# Fitting a helical minibinder to an SS18 N-terminal domain

The site on this SS18 N-terminal domain-containing protein from Percomorphaceae poses a problem of mixed chemistry. Its helices display greasy leucines and isoleucines among glutamines, histidines and aspartates. A binder has to cover the nonpolar surface while leaving the polar groups either a partner or access to water.

Target sequence: MSVAFPSARPRTKGEVTPQSIQKMLDENHHLIQCIMDYQSKGKTAECTQYQQILHRNLVYLATIADSNQNMQSPPSHPSPTHTS

Starting minibinder, 93 residues: MKKKEKKTEEEKKKEKKEVKKYISRAKKLFRRAKRIIKKENGSSENKKIVDTFIDLVEKIEKLADNSSNPEFLIILALTLEIAFIKFVKFLKA

Co-folded model of the target and the binder:
Amino acid sequence: MSVAFPSARPRTKGEVTPQSIQKMLDENHHLIQCIMDYQSKGKTAECTQYQQILHRNLVYLATIADSNQNMQSPPSHPSPTHTS
Amino acid sequence: MKKKEKKTEEEKKKEKKEVKKYISRAKKLFRRAKRIIKKENGSSENKKIVDTFIDLVEKIEKLADNSSNPEFLIILALTLEIAFIKFVKFLKA
């Protein structure tokens, strides 16, 4: 349940703070810059891929702000990794 | 047939207007929240978070000018607005 940040600093476990929110938003800001660059170059497939990543990240941000009680995953199925 | 890729000028204008409607709604919400935080002497951290939301939605607006996928830009704008509303609750806590 790690939140991936584009930062040189080691991640700590899942505390939601103004700083962690800002870092996630900054990552998304960088993503949209990449999307704009791909659009200007006519690279539609790459643009679409990065837009889907941006959407997933925004959903995750909304999820952690709203549902920190159950430590929800992003709105996709749970990881296929298991231990029995 | 690829005719779906060639939209009429009227259809393109309608789609762009639709995207801009959702973007305008989100921008108004974010800017109002920024004014409230400033008026109530809110933290600089919270002001910066709201500024980043504003900057994101403005970039989505710029993407809409030449987008081949305007429906997805509407989804992005709505999702960003939802995320903001939930974070406003978090920022107040």
């Amino acid at each position: 349940m790690s939140v991936a940040f584009p930062s040189a600093r080691p991640r700590t476990k899942g505390e939601v703070t103004p700083q962690s929110i800002q870092k996630m938003l900054d990552e998304n800001h960088h993503l949209i810059q990449c999307i704009m660059d791909y659009q200007s170059k006519g690279k539609t497939a790459e643009c679409t891929q990065y837009q889907q990543i941006l959407h997933r990240n925004l959903v995750y941000l909304a999820t952690i702000a709203d549902s920190n009680q159950n430590m929800q995953s992003p709105p996709s199925h749970p990881s296929p990794t298991h231990t029995s | 047939m690829k005719k779906k890729e060639k939209k009429t000028e009227e259809e393109k204008k309608k789609e762009k207007k639709e995207v801009k409607k959702y973007i305008s709604r989100a921008k108004k919400l974010f800017r109002r929240a920024k004014r409230i935080i400033k008026k109530e002497n809110g933290s600089s951290e919270n002001k910066k978070i709201v500024d980043t939301f504003i900057d994101l939605v403005e970039k989505i607006e710029k993407l809409a000018d030449n987008s081949s996928n305007p429906e997805f830009l509407i989804i992005l704008a709505l999702t960003l607005e939802i995320a903001f509303i939930k974070f406003v609750k978090f920022l107040k806590a």

The binder's helix 2 runs along the target from P18 to Q39. Its helix 3 follows the target from Q51 to D66 and also reaches V16, T17 and I21.

All structures and outcomes here come from computation rather than measurement. Each round mutates the best binder so far, called the incumbent, and only a variant predicted to be better replaces it.

## The main faces of helices 2 and 3

Round 1. Imagine the starting binder with K to L at position 48 and K to N at position 86. How would its affinity compare?

Result: Predicted affinity is far lower. In the incumbent, K48 rests against target Q22, while K86 lies on target A62 and forms a salt bridge with D66. Neutral asparagine cannot keep that charge pair, which may matter, but the variant has no reliable docked structure and neither mutation can be blamed alone.

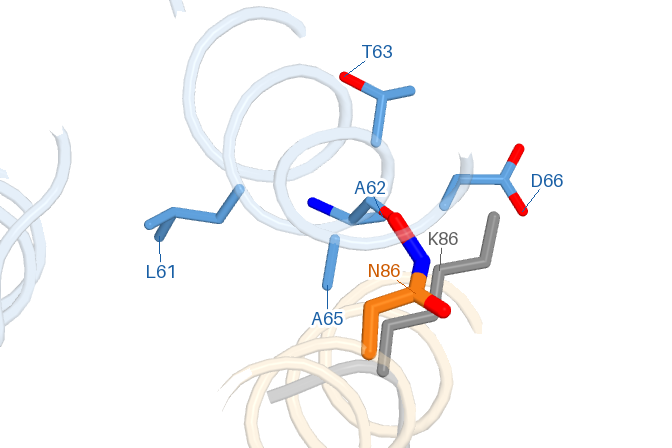
K to N at position 86 near target A62, A65 and D66, with the old side chain gray, the new one orange and target residues blue. Throughout, dashed lines are the polar contacts of just the one model drawn; a bond that most other predictions lack is treated as absent in the text.

Round 2. Would I regret ordering D to E at position 55, L to T at 56, L to V at 76 and F to H at 87?

Result: Probably, since predicted binding is much weaker. The incumbent's D55 and L56 meet target H29, L76 covers target L54 and H55, and F87 sits among target I21, L61 and A65. Smaller or more polar side chains could weaken several nonpolar contacts at once, although the variant's placement is too uncertain to tell.

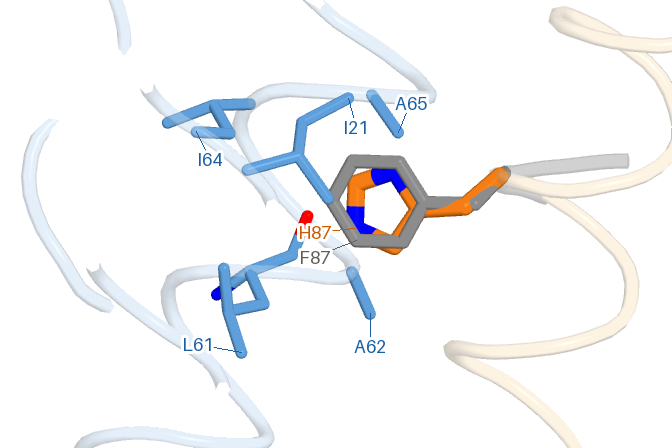
F to H at position 87, with the variant laid onto the earlier pose, near target I21, L61 and A65.

Round 3. Would a variant with L to Q at position 63 and F to L at position 90 outcompete the incumbent?

Result: No, it is predicted to lose badly. Binder L63 nestles against target I32, I35, M36 and Q39, and binder F90 covers target V16, T17 and I21. No convincing complex emerges for the variant. A polar amide in the largely greasy patch around position 63 is one possible cause, and loss of the aromatic ring is another.

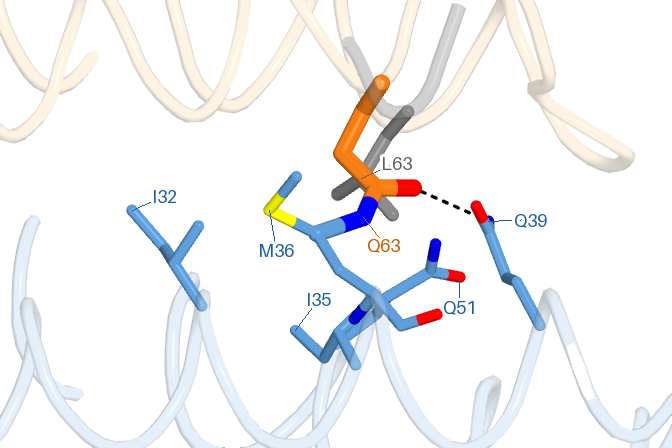
L to Q at position 63 near target I32, I35, M36 and Q39.

Round 4. Were the binder to carry T to F at position 79, how would it fare?

Result: Far worse, by prediction. Binder T79 hydrogen-bonds to target H55 and fits against L58 and V59, in the middle of the interface. Phenylalanine removes the hydroxyl and adds a bulky ring, so crowding and a lost hydrogen bond are plausible reasons why the variant finds no dependable binding arrangement.

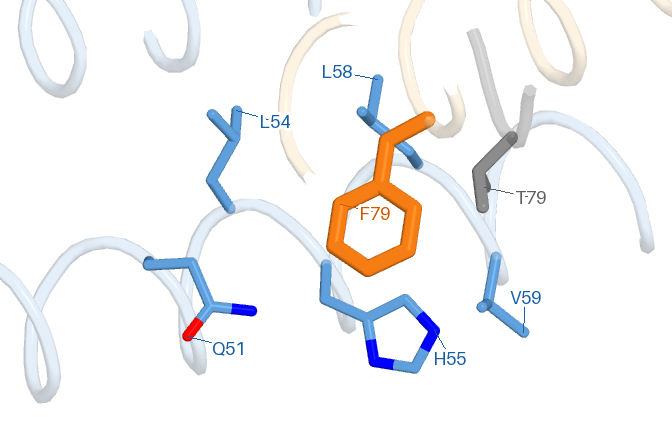
T to F at position 79 near target H55, L58 and V59.

## The two ends of the interface

Round 5. Imagine a binder that differs only by L to M at position 73. How would its affinity compare?

Result: Predicted affinity is higher, and M73 is carried forward in the new incumbent. Both leucine and the more flexible methionine merely graze target Q51 from helix 3, so the contacts do not explain the gain.

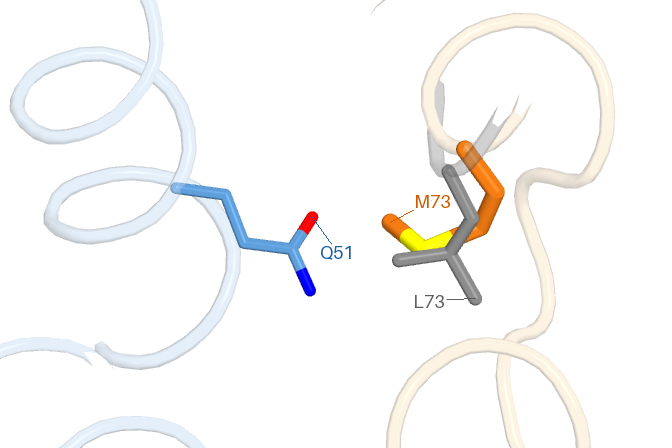
L to M at position 73 near target Q51.

Round 6. Is L to I at position 63 a mutation I would regret ordering?

Result: Probably, as modelled binding gets worse. Isoleucine still meets target I32, I35 and M36 and keeps the backbone hydrogen bond to Q39, but it no longer packs against that glutamine. Branching closer to the backbone may fit this setting less well, even though size and greasiness are preserved.

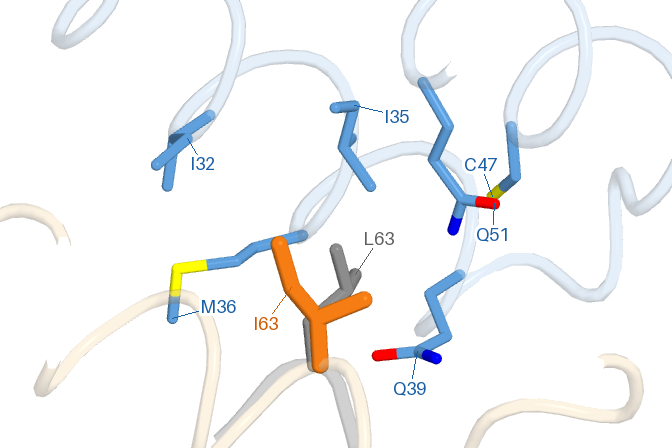
L to I at position 63 near target I32, I35, M36 and Q39.

Round 7. Would K to D at position 48 let the binder outcompete the incumbent?

Result: No, it is expected to lose by a wide margin. Either side chain only brushes target Q22 in these models. Farther along helix 2, however, binder K59 loses target Q33 and binder I60 loses target I32. The charge reversal may shift how the helix lies, though the local contacts show no cause.

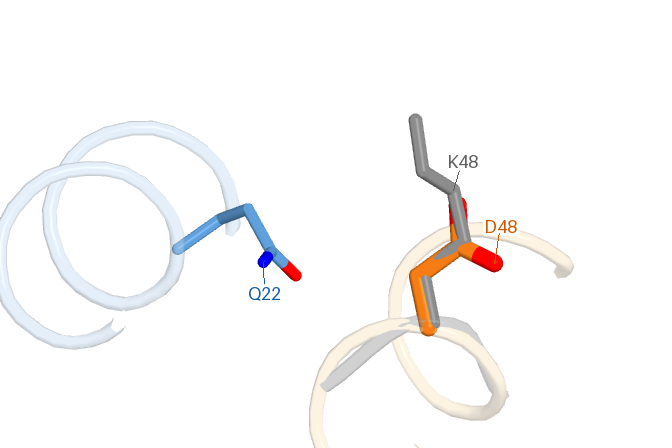
K to D at position 48 near target Q22.

Round 8. Were the binder to carry N to Y at position 46, how would it fare?

Result: It is predicted to be on par with the incumbent, so N46 stays. Asparagine has no lasting contact with the target, whereas tyrosine reaches target P18. Meanwhile binder F90 parts from target N68, so the gain and the loss may cancel.

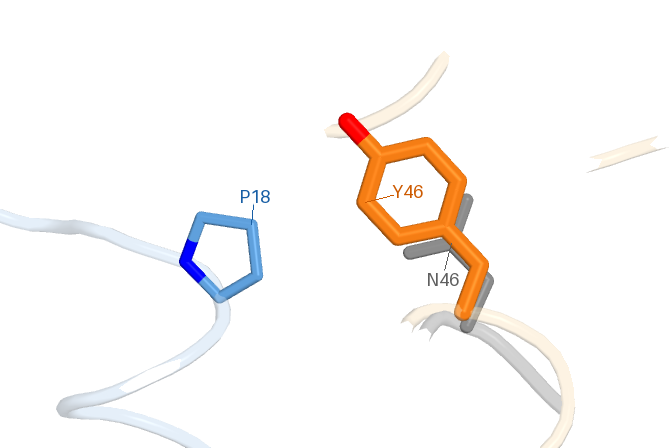
N to Y at position 46 near target P18.

## Helix 3 and the turn leading into it

Round 9. Imagine combining L to V at position 63, F to R at 72, L to I at 76 and K to R at 86. How would affinity compare?

Result: Computed affinity is higher, and all four mutations enter the incumbent. Binder R86 trades lysine's salt bridge for a hydrogen bond to the backbone of target A62, and lies along A62, A65 and D66. Binder I76 adds target Q51 to L54 and H55, while R72 keeps only Q51, giving up target Q52 and H55. Elsewhere, binder L56 picks up target I32, and F87 regains the contacts with target L61 and A65 that it had at the start.

Binder V63 loses its packing against target Q39, just as isoleucine does in round 6. The other mutations may be offsetting a cost there, but none can be credited individually.

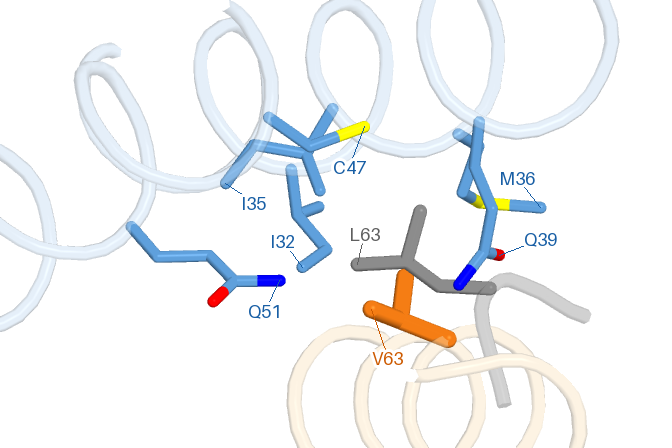
L to V at position 63 near target I32, I35, M36 and Q39.

Round 10. Would I regret ordering I to M at position 76?

Result: Probably, because predicted binding weakens. Methionine keeps target Q51 and L54 but lets go of H55. Binder V63 also loses target M36, and binder F87 loses target L61 and A65. A compact, branched side chain here may seat helix 3 better than a long, flexible one.

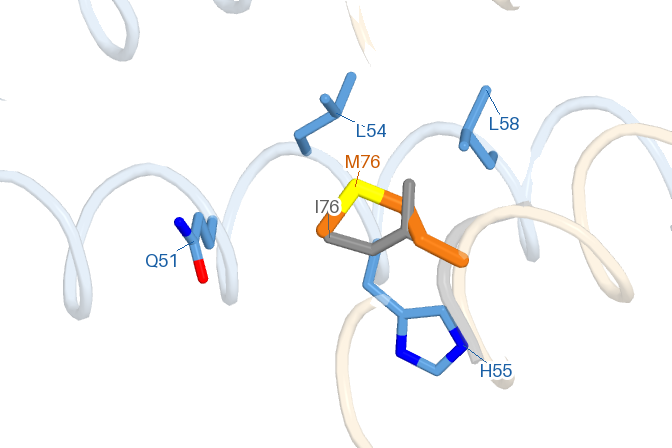
I to M at position 76 near target Q51, L54 and H55.

Round 11. Would a variant with K to R at position 48, L to I at 80, R to E at 86 and F to Y at 90 outcompete the incumbent?

Result: No, it is predicted to fall far behind. In the incumbent, K48 meets target Q22, L80 meets target L58, R86 lies against target D66, and F90 covers target V16 and I21. Repulsion between the new glutamate and D66 is a reasonable suspect, but the mutations arrive together and the variant cannot be placed reliably.

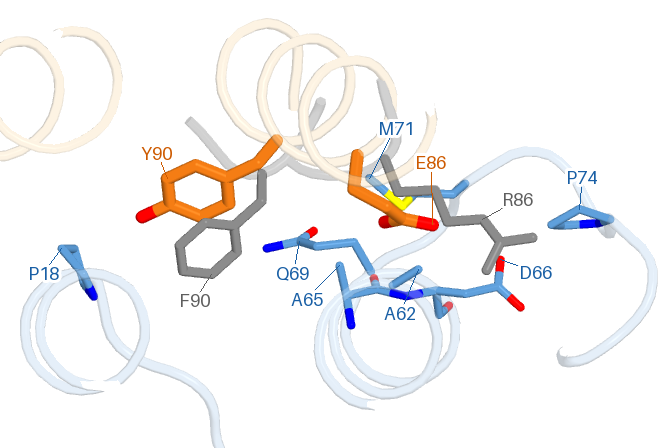
R to E at position 86 and F to Y at position 90, with the variant laid onto the earlier pose, near target P18, A62, A65 and D66.

Round 12. Were the binder to carry S to I at position 67 and A to Q at position 93, how would it fare?

Result: Much worse in the prediction, with no trustworthy bound structure. Both positions lie in loops, where S67 only skims target Q39 and Q51 and A93 has no regular partner. Such sparse contacts leave the large drop unexplained.

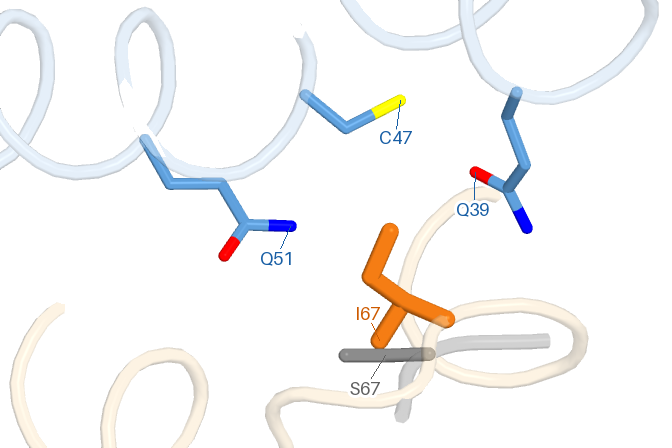
S to I at position 67 near target Q39, C47 and Q51.

## The patches around target I32 and I21, and the periphery

Round 13. Imagine the incumbent with K to L at position 59 and F to V at position 87. How would its affinity compare?

Result: Predicted affinity rises, and both mutations are carried forward. Binder L59 keeps target H29, I32 and M36 while dropping polar Q33. Binder V87 keeps target I21 and L61 but not A65. Elsewhere, binder L91 gains target P18 and binder V63 loses target I32. Leucine may suit its largely nonpolar patch better than lysine, or valine may let the helix end settle closer. The pair does not separate these possibilities.

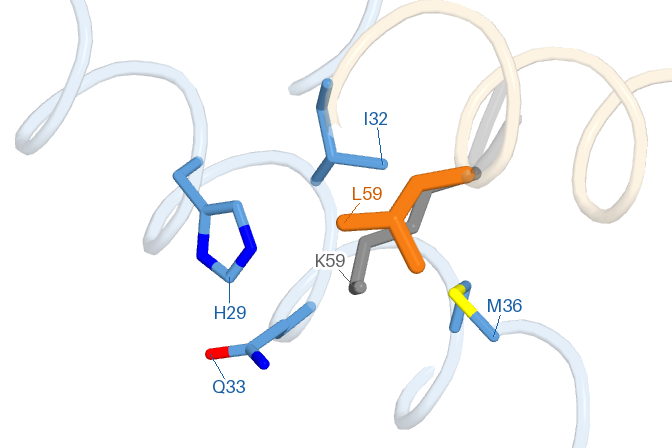
K to L at position 59 near target H29, I32, Q33 and M36.

Round 14. Is F to L at position 90 something I would regret ordering?

Result: Not really, since predicted binding is about the same, and F90 stays. The ring touches target V16, T17, I21 and N68, whereas leucine lies against A65, N68 and Q69, apparently a fair exchange. This points toward glutamine at binder position 63 as the trouble in round 3, although the surrounding sequence differs.

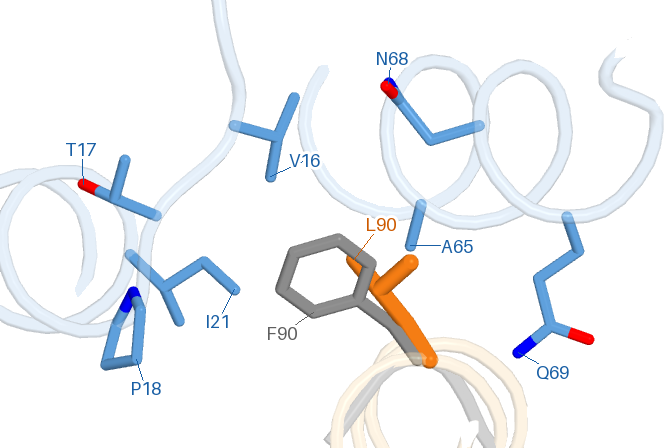
F to L at position 90 near target V16, I21, A65, N68 and Q69.

Round 15. Would K to H at position 2 let the binder outcompete the incumbent?

Result: Plausibly not, as the two are predicted to be evenly matched, and K2 stays. Neither side chain makes a persistent target contact from this loop at the binder's N terminus.

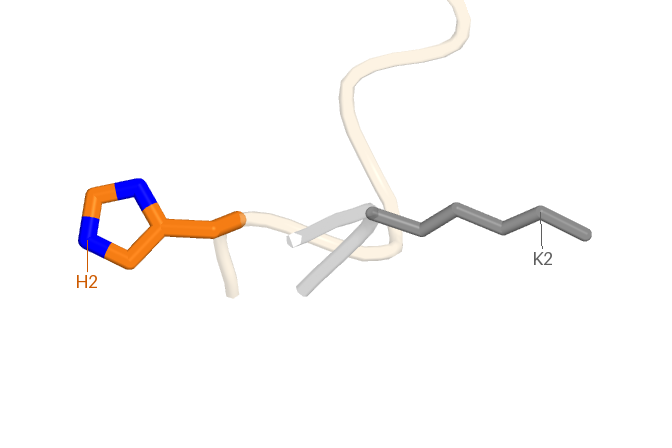
K to H at position 2, with the old binder laid onto the new pose and no target residue close enough to draw.

Round 16. Were the binder to carry K to R at position 48 alone, how would it fare?

Result: It is expected to be on par, and K48 stays. Both positive side chains lean on target Q22. Tolerance of arginine but not aspartate suggests that charge or reach matters here, and makes this mutation an unlikely cause of the drop in round 11.

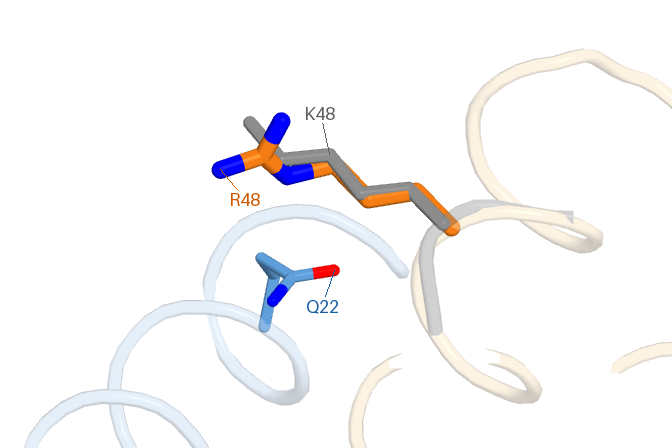
K to R at position 48 near target Q22.

Round 17. Imagine pairing L to D at position 56 with F to L at position 90. How would affinity compare?

Result: Modelled affinity is roughly unchanged, and neither mutation is kept. Binder D56 gives up leucine's contact with target N28, retains H29 and I32, and adds a hydrogen bond to H29. Binder L90 again shifts toward target A65, N68 and Q69.

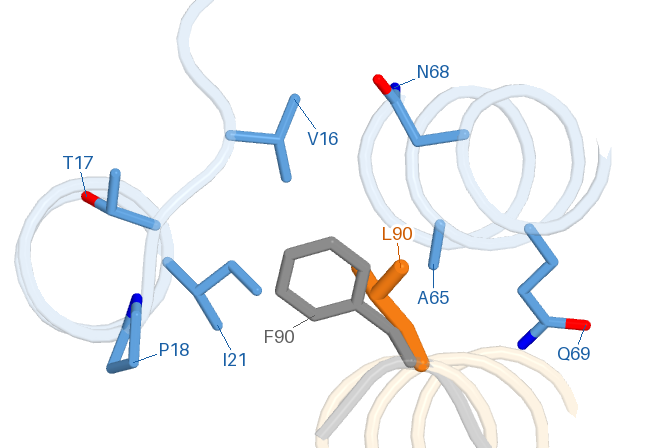
F to L at position 90 near target V16, T17, I21, N68 and Q69.

Round 18. Would I regret ordering L to D at position 56 by itself?

Result: Not really, as predicted binding stays about level, and the incumbent remains. Aspartate again loses target N28, touches I32 and hydrogen-bonds to H29. That polar bond may repay the lost packing, and round 17 now looks like two individually tolerated mutations.

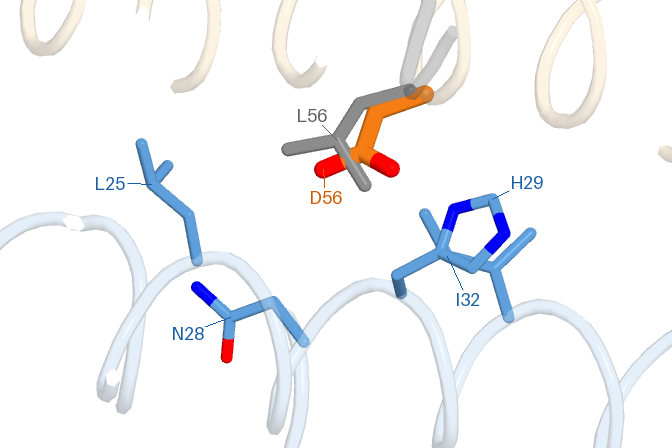
L to D at position 56 near target N28, H29 and I32.

## The whole interface

The best design is the variant from round 13, predicted to bind far better than the start. It carries M73 from round 5, V63, R72, I76 and R86 from round 9, and its own L59 and V87.

Final sequence: MKKKEKKTEEEKKKEKKEVKKYISRAKKLFRRAKRIIKKENGSSENKKIVDTFIDLVELIEKVADNSSNPERMIIIALTLEIAFIRVVKFLKA

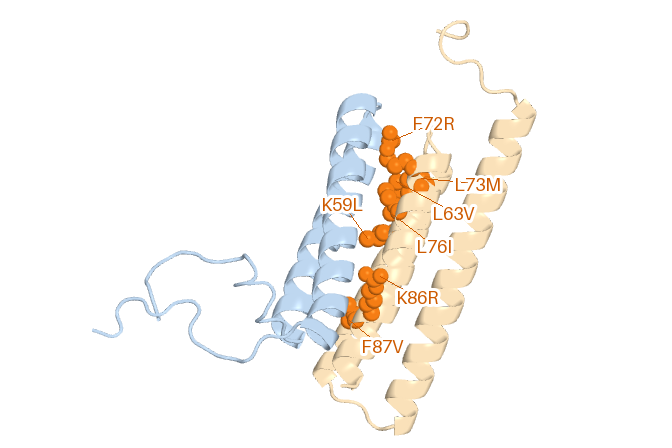
The final complex, with the target pale blue, the binder pale orange and side chains that differ from the start as orange spheres.

On binder helix 2, the predictions favor a mostly nonpolar face, with L59, I60 and V63 covering target I32, I35 and M36. Binder I49, T52 and F53 hold the region around target Q22 and L25, though their alternatives are untested. Position 48 suits lysine or arginine, and position 56 accepts either leucine or a hydrogen-bonding aspartate.

On helix 3, they favor branched isoleucine at 76, small hydrogen-bonding threonine at 79 and a long positive side chain at 86 beside target D66. Nonpolar L80, A83 and V87 line target L58, L61 and A62, and position 90 takes phenylalanine or leucine. Methionine is preferred to leucine at 73, while support for L59, V63, R72, R86 and V87 comes only from combinations.

The predictions argue against phenylalanine at 79, aspartate at 48, methionine at 76 and a lone swap of leucine for isoleucine at 63. Less certainly, because these mutations come in groups, they also discourage polar residues at 63 or 87, loss of the positive charge at 86, and the loop pair I67 and Q93.